# Minibinder variants against a Pantoea endonuclease domain-containing protein

The target is an endonuclease domain-containing protein from Pantoea, possibly a single domain of it.

Target sequence: MILNAKQLIEHKQNLFVTQNGVCALTGIQLNNFSSSHLDHDHILDGQEAGRCRGLLLPNANVLEGRIKHQFIKSGLKDKIDYLDFLKRLVVYLETDYTNNPIHPKLIPDLVKRFSRLSLQQMKQQLTELSLDSDGSKKELVKKYRTYLRQNYGISKKN

Starting binder: SFEEIVRQYLREIREAAEKTEDPEVAREFLSTLDELYVAMENDGDSEEEMKLVRKAKRIVERRLRRLERRAAR

The two are predicted to dock like this:
Amino acid sequence: MILNAKQLIEHKQNLFVTQNGVCALTGIQLNNFSSSHLDHDHILDGQEAGRCRGLLLPNANVLEGRIKHQFIKSGLKDKIDYLDFLKRLVVYLETDYTNNPIHPKLIPDLVKRFSRLSLQQMKQQLTELSLDSDGSKKELVKKYRTYLRQNYGISKKN
Amino acid sequence: SFEEIVRQYLREIREAAEKTEDPEVAREFLSTLDELYVAMENDGDSEEEMKLVRKAKRIVERRLRRLERRAAR
Repeated sequence: MILNAKQLIEHKQNLFVTQNGVCALTGIQLNNFSSSHLDHDHILDGQEAGRCRGLLLPNANVLEGRIKHQFIKSGLKDKIDYLDFLKRLVVYLETDYTNNPIHPKLIPDLVKRFSRLSLQQMKQQLTELSLDSDGSKKELVKKYRTYLRQNYGISKKN
Repeated sequence: SFEEIVRQYLREIREAAEKTEDPEVAREFLSTLDELYVAMENDGDSEEEMKLVRKAKRIVERRLRRLERRAAR
């Protein structure tokens, strides 16, 4: 049955209680039921048409919509089902890759992160690595990069 | 009463819309108000109650437009 206005408000109140006051998608606490998003299936035909799902944080609902939009905009919607893509993404990211080789971008990315530190922070990190910490920021960045190349076993040309 | 419930419901949504800095979230609050309005239209609810929702929608619309102008800069 389609909710009337009173039933709509009551359904949100009921969902707030049954969801223990948290977003059905993220588990993050909701502010109140009124400002929470009552999600529904937008399909127009079949048994699922228009069915309410749960209360979501407005931010969470916006984010899911943005993800779906970017999926469509990438052109993948014509190649793989959206839910299949999401399931595959989760499996892909959860896989243990610790036995794989390390990508060469790690070193310049670590250097970039280090280069944003203050001089005092640089000295502290080098000291924690038992490295000489004297010098300018530029000199300390070079010392850190040299350490990384040695630590990851990068050889100069033979 | 139902009118009192509606007034509190609208107030909480309006207050949330005033706090957000994200125009997409403000647009979600506007959608939430529209859903109540549609339900009232389906019910044939009184014009007085429907006026309350329309007023709340105008307030949230003004907030949304302000946020959109800030984002365009």

None of these binders was made or tested; all structures and binding effects are computed predictions.

## The target's Ser34 loop and Arg66 helix

Carrying I13F/A16M, the binder is predicted to attach less firmly than its parent, the best design so far, which here is the starting sequence. On binder helix 1, Phe13 keeps isoleucine's contact with target Ser34 and adds Ser35, while Met16 reaches target Asn31 and Ser35. Binder Tyr9 gains hydrogen bonding to target Ser34 but no longer packs against Lys12, and binder Glu12 loses its packing on Ser34. The extra bulk may unsettle these neighbours, so the parent stays.

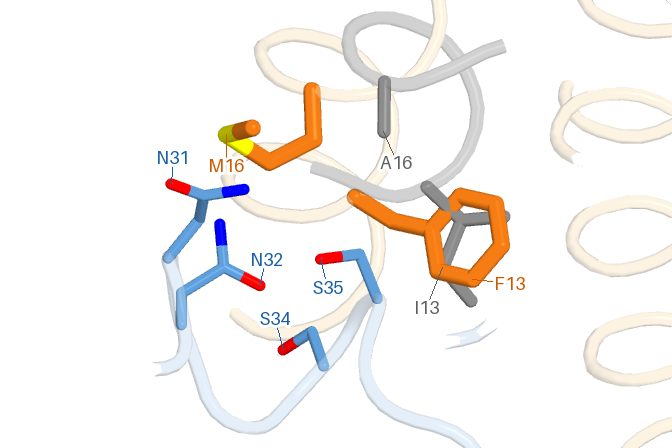
I13F/A16M beside target Asn31, Asn32, Ser34 and Ser35, with old side chains gray, new ones orange and target residues blue. Each close-up shows one of several predicted models, with close polar atoms joined by dashes; some don't hold up in repeat predictions, and the text doesn't count them.

The takeaway for I13A/E24W/E35I is that predicted binding deteriorates sharply. The model cannot place this binder reliably, so its contacts are unknown. In the parent, Ile13 rests on target Ser34, while on helix 2 Glu24 lies against target Val62 and Arg66 and Glu35 only grazes the surface. Shrinking Ile13 or putting a large neutral ring beside the arginine could each be costly.

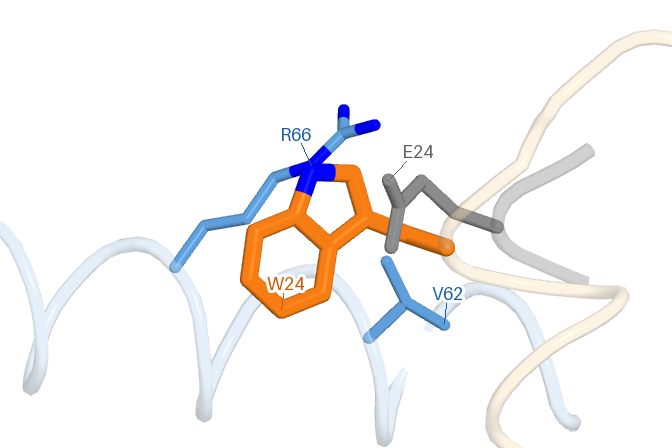
E24W with target Val62 and Arg66.

In the Y9K/E12H/E28R/A39S variant, the modelled bond with the target is far weaker than in the parent, and no dependable pose emerges. The parent's Tyr9 lies across target Ile9, Lys12, Phe33 and Ser34, hydrogen bonding to Lys12. Its Glu12 hydrogen bonds to target Ser34, its Glu28 to His37 and Asn61, and its Ala39 sits against Ala5. Much of the polar network changes at once, and a lysine facing target Lys12 may add repulsion.

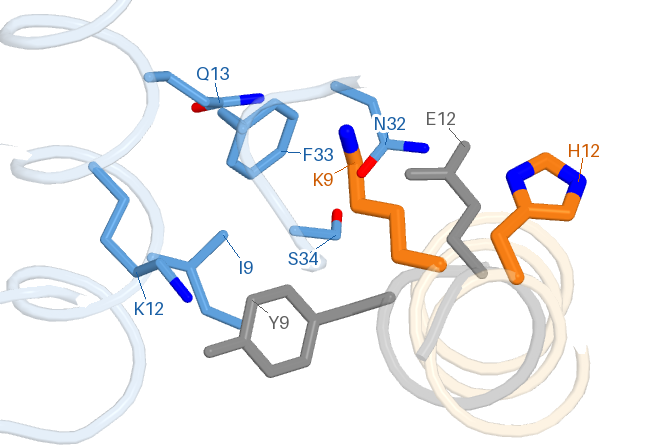
Y9K/E12H laid onto the parent's pose, near target Ile9, Lys12, Asn32, Phe33 and Ser34.

## The target's N-terminal helix and its surroundings

The V6L/L36K/D43E mutant should bind far less avidly than the parent, according to a prediction that leaves its position uncertain. The parent's Leu36 covers a hydrophobic patch of target Ala5, Leu8 and Ile9, and its Asp43 hydrogen bonds to the Ala5 backbone. Binder Val6 only brushes target Ile9. Burying a lysine charge on that patch is a plausible cause, though it is not isolated.

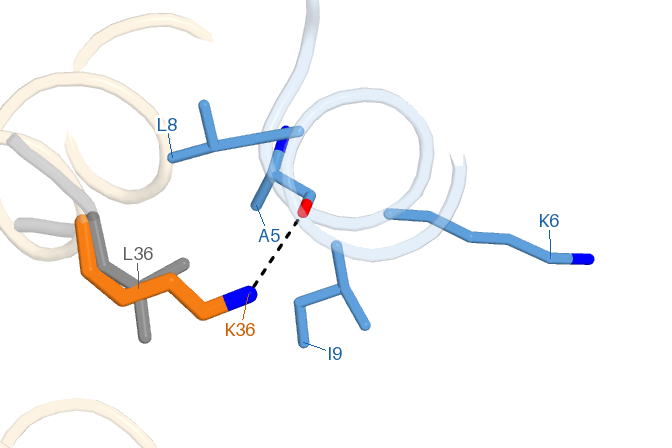
L36K with target Ala5, Lys6, Leu8 and Ile9.

The Y9R/A16W/F29L/D43G variant is dropped, with far worse predicted binding and no settled placement. It gives up the binder's Tyr9 ring, the Phe29 ring that meets target Ser35 and Pro58, and the Asp43 side chain beside target Asn4. It also puts tryptophan where alanine skimmed target Ser35. Any of these could contribute.

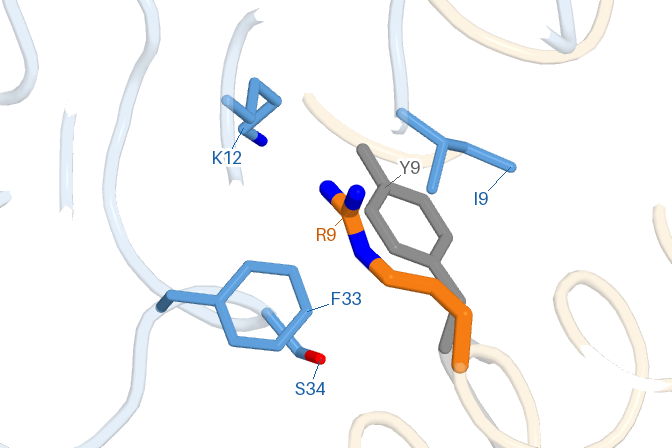
Y9R with target Ile9, Lys12, Phe33 and Ser34.

Benchmarked against the parent, A16R/D22N/E28K/N42L ranks much lower for predicted binding and cannot be docked with confidence. Binder Ala16 and Asn42 had only marginal contacts, but Asp22, in a binder loop, formed a salt bridge with target Arg66. Losing that charge while reversing Glu28 and adding arginine may make the binder too positive for this surface.

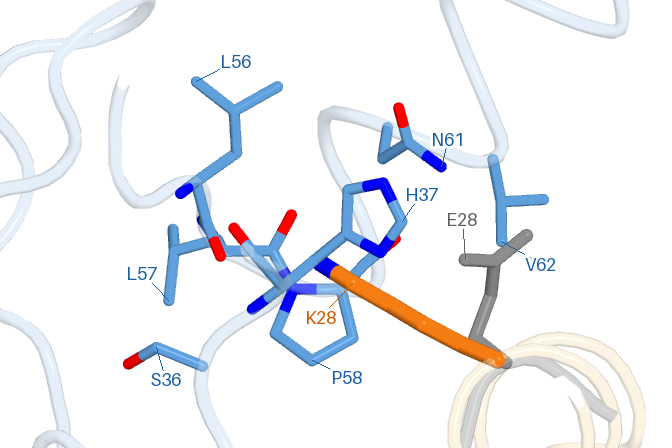
E28K laid onto the parent's pose, near target His37, Pro58, Asn61 and Val62.

Carrying I5G/Y9L, the binder is expected to attach far less firmly, and its pose is unresolved. The parent's Ile5 and Tyr9 both press on target Ile9. Glycine removes a side chain and tends to loosen helices, while leucine offers neither tyrosine's flat ring nor its hydroxyl, so this contact probably suffers from both sides.

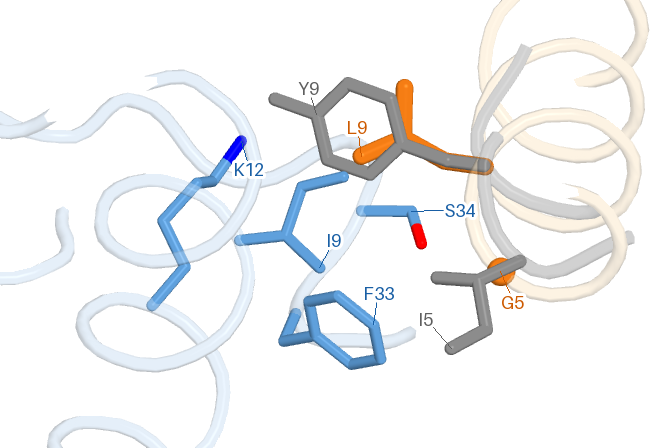
Y9L/I5G with target Ile9, Lys12, Phe33 and Ser34.

For L36W/D43Q, the takeaway is a steep fall in predicted binding, again without a trustworthy pose. Tryptophan may be too large for the space binder Leu36 fills over target Ala5, Leu8 and Ile9. Glutamine is also longer than Asp43 and may miss its hydrogen bond to the target backbone.

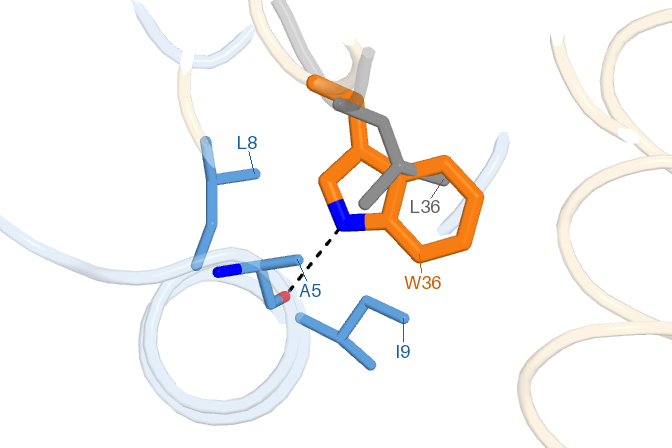
L36W with target Ala5, Leu8 and Ile9.

In the Y9F/F29L variant, the computed bond with the target is weaker than in the parent. Binder Phe9 touches the same residues as tyrosine but, lacking the hydroxyl, loses the hydrogen bond to target Lys12. Binder Leu29 keeps target Ser35 and lets go of Pro58, which binder Val25 now reaches. Either the hydroxyl or the ring at 29 could account for the decline.

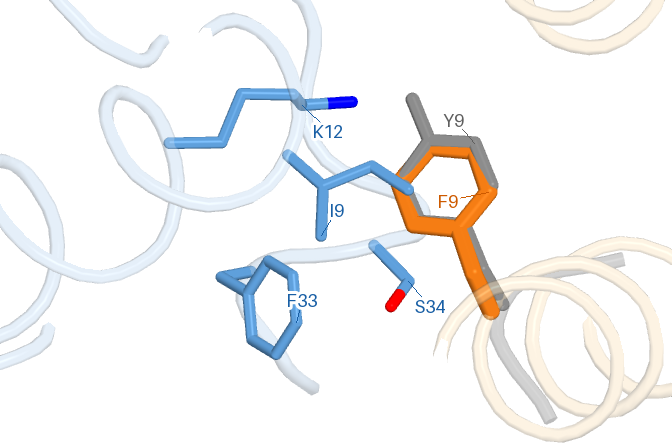
Y9F with target Ile9, Lys12, Phe33 and Ser34.

The I13F/A39R mutant is predicted to bind much less avidly than the parent. No reliable pose is found. Phe13 still allowed one when paired with Met16, so suspicion falls on Arg39. The binder's small Ala39 sits directly against target Ala5, probably leaving little room for a long, charged side chain.

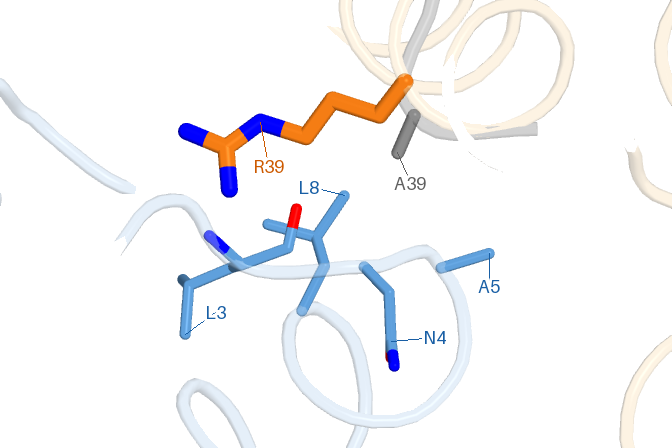
A39R laid onto the parent's pose, near target Leu3, Asn4, Ala5 and Leu8.

## Along binder helix 2

The E12M/V25L/E28K variant is set aside, as it is predicted to bind worse. Binder Met12 still lies against target Asn32 and Ser34 but loses the Ser34 hydrogen bond. Binder Leu25 adds target Pro58 to its Asn59 contact. Binder Lys28 keeps a hydrogen bond to target Asn61 and contact with Val62, yet only leans on His37, where glutamate hydrogen bonded. The added packing apparently does not repay the lost polar contacts.

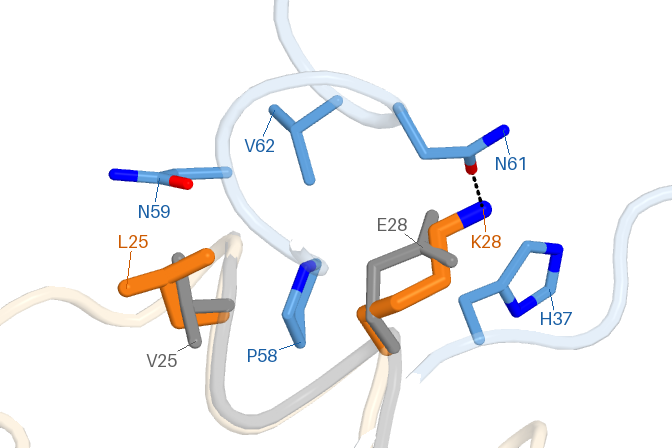
E28K/V25L with target His37, Pro58, Asn59, Asn61 and Val62.

Measured against the parent, F2Y/L36F/D43N ranks about equally for predicted binding and is not carried forward. Binder Tyr2 keeps target Lys6 but leaves Ala5, and Phe36 keeps target Ala5 and Ile9 but leaves Leu8. Binder Asn43 hydrogen bonds to target Asn4 instead of the Ala5 backbone. These conservative changes appear tolerable together, although opposing effects could be cancelling.

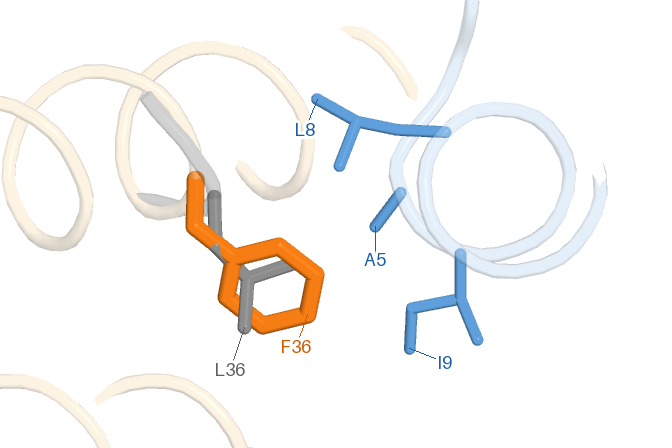
L36F with target Ala5, Leu8 and Ile9.

Carrying I5M/E24D/D45E, the binder is predicted to attach more firmly, and it becomes the parent. Binder Met5 preserves the contact with target Ile9, while Glu45, in a loop, loses a faint contact with target Ala5. Binder Asp24 stays against target Val62 and now forms a salt bridge with Arg66. The shorter acid seems to position its charge better, the likeliest source of the gain, though no variant tests it alone.

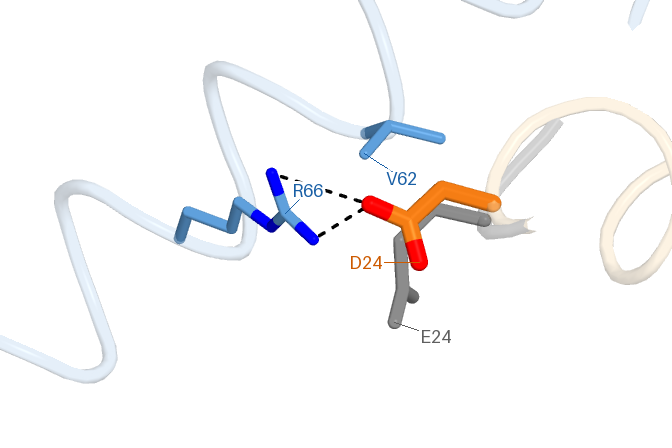
E24D with target Val62 and Arg66.

The takeaway for I13F/A16L/E28Y/F29H is that computed binding worsens greatly. Binder Tyr28 spreads over target His37, Pro58, Asn61 and Val62 but makes none of glutamate's hydrogen bonds, and His29 hardly reaches target Ser35 and Pro58. Binder Phe13 shifts from target Ser34 to Ser35, and Leu16 meets target Asn31. As with I13F/A16M, binder Tyr9 and Glu12 lose packing on target Lys12 and Ser34, respectively. New hydrogen bonds, including binder Thr32 to target His37, evidently do not make up for this.

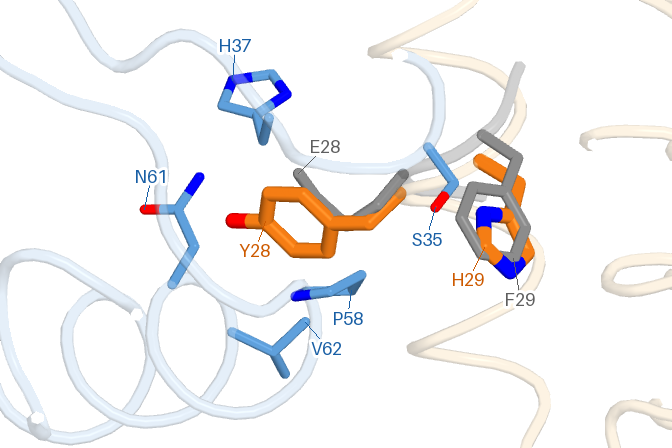
E28Y/F29H with target Ser35, His37, Pro58, Asn61 and Val62.

In the F29H/E35T variant, the modelled bond with the target is stronger than in the parent, and both changes carry forward. Here binder His29 sits against target Ser35 and Pro58 as phenylalanine did, suggesting that its earlier poor fit came from the accompanying changes. Binder Thr35 makes a real contact with target Leu8, which glutamate only grazed. A compact, uncharged residue may suit that hydrophobic edge, but the credit cannot be divided.

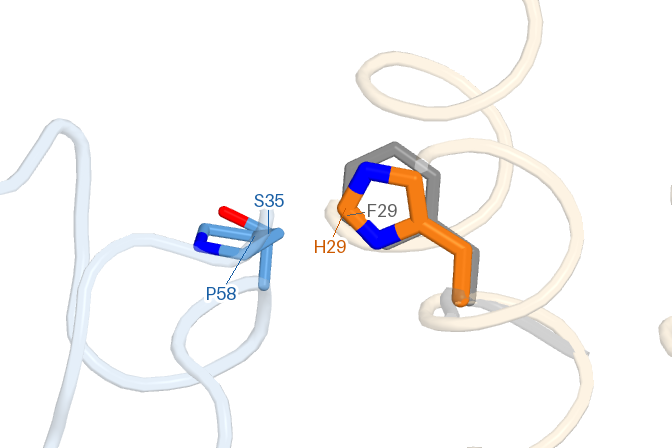
F29H with target Ser35 and Pro58.

The E28D/D43N/K55D/I59T mutant should bind more avidly than the parent in the prediction, and it takes the parent's place. Binder Asp28 retains the hydrogen bonds to target His37 and Asn61, and packs against His37 and Pro58 instead of Val62. Binder Asn43 stays beside target Asn4 without the Ala5 backbone hydrogen bond, while binder Ala39 gains target Asn4 and Met40 gains Ala5. Helix 2 may be seated more closely. Binder positions 55 and 59, on helix 3, make no lasting target contact, so contacts cannot explain any part they play.

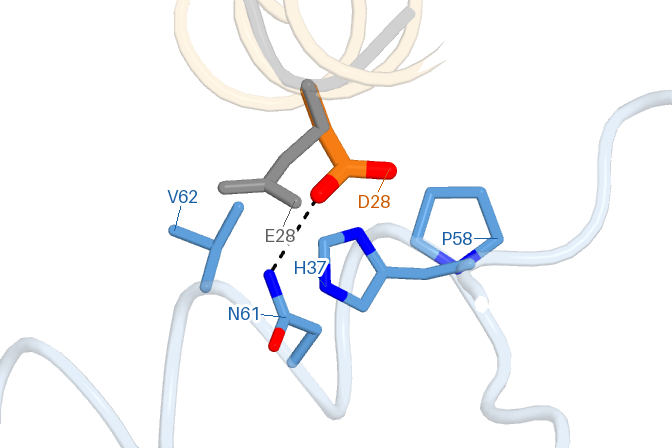
E28D with target His37, Pro58, Asn61 and Val62.

The V6T/L36Q/M40A variant is dropped because it is expected to bind worse. Binder Thr6, like valine, only skims target Ile9. Binder Gln36 keeps target Ile9 and hydrogen bonds to the Ala5 backbone, but gives up packing on Ala5 and Leu8. Binder Ala40 scarcely reaches target Ala5, and Ala39 loses target Asn4. The new hydrogen bond seems a poor exchange for the hydrophobic cover.

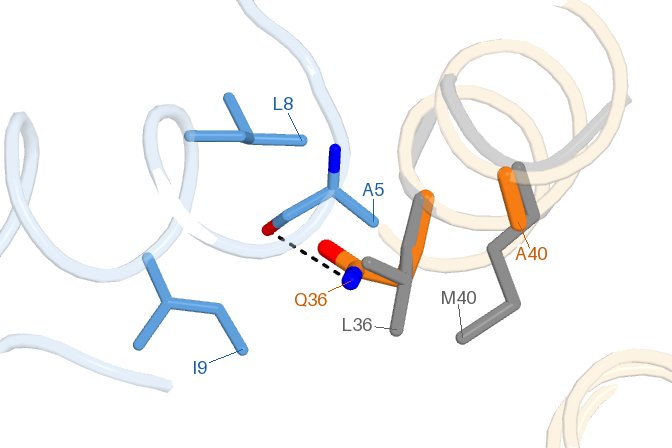
L36Q/M40A with target Ala5, Leu8 and Ile9.

## What this target wants

The best design carries I5M/E24D/E28D/F29H/E35T/D43N/D45E/K55D/I59T. It has a confidently modelled interface and is predicted to bind far better than the starting binder.

Final binder: SFEEMVRQYLREIREAAEKTEDPDVARDHLSTLDTLYVAMENNGESEEEMKLVRDAKRTVERRLRRLERRAAR

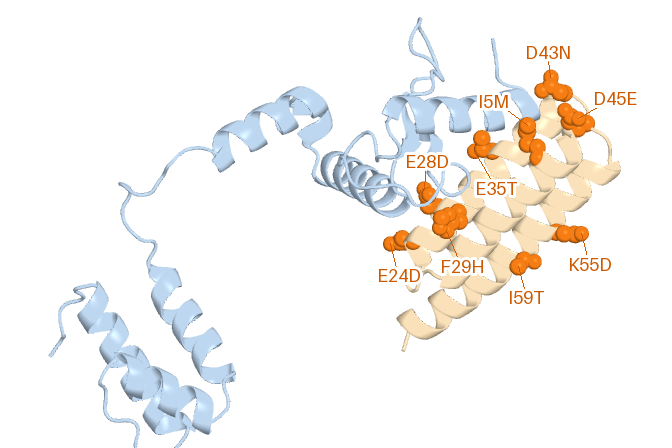
The final complex, with the target pale blue, the binder pale orange and side chains that differ from the start as orange spheres.

Over target Ala5, Leu8 and Ile9, the predictions favor moderately sized hydrophobic side chains on the binder: Met5, Leu36 and Met40, with Phe2 and Thr35 at the edges, a small Ala39, and Asn43 beside target Asn4. Along the target's Ser34 loop, they favor binder Ile13, a hydrogen-bonding Glu12, and Tyr9, whose ring spans target Ile9 and Phe33 while its hydroxyl can reach Lys12. Toward the other end, they favor short acids, with binder Asp24 facing target Arg66 and Asp28 facing His37 and Asn61. Beside these, binder Val25 meets target Asn59, and a ring at binder 29 rests on target Ser35 and Pro58.

The predictions argue against replacing binder Tyr9, enlarging positions 13 and 16, putting a positive or aromatic residue at 28, using a charged, polar or very large one at 36, or placing arginine at 39. Every variant combines several changes, so these preferences are inferences. Throughout, wider contact tends not to help predicted binding when it comes at the cost of existing hydrogen bonds or close packing.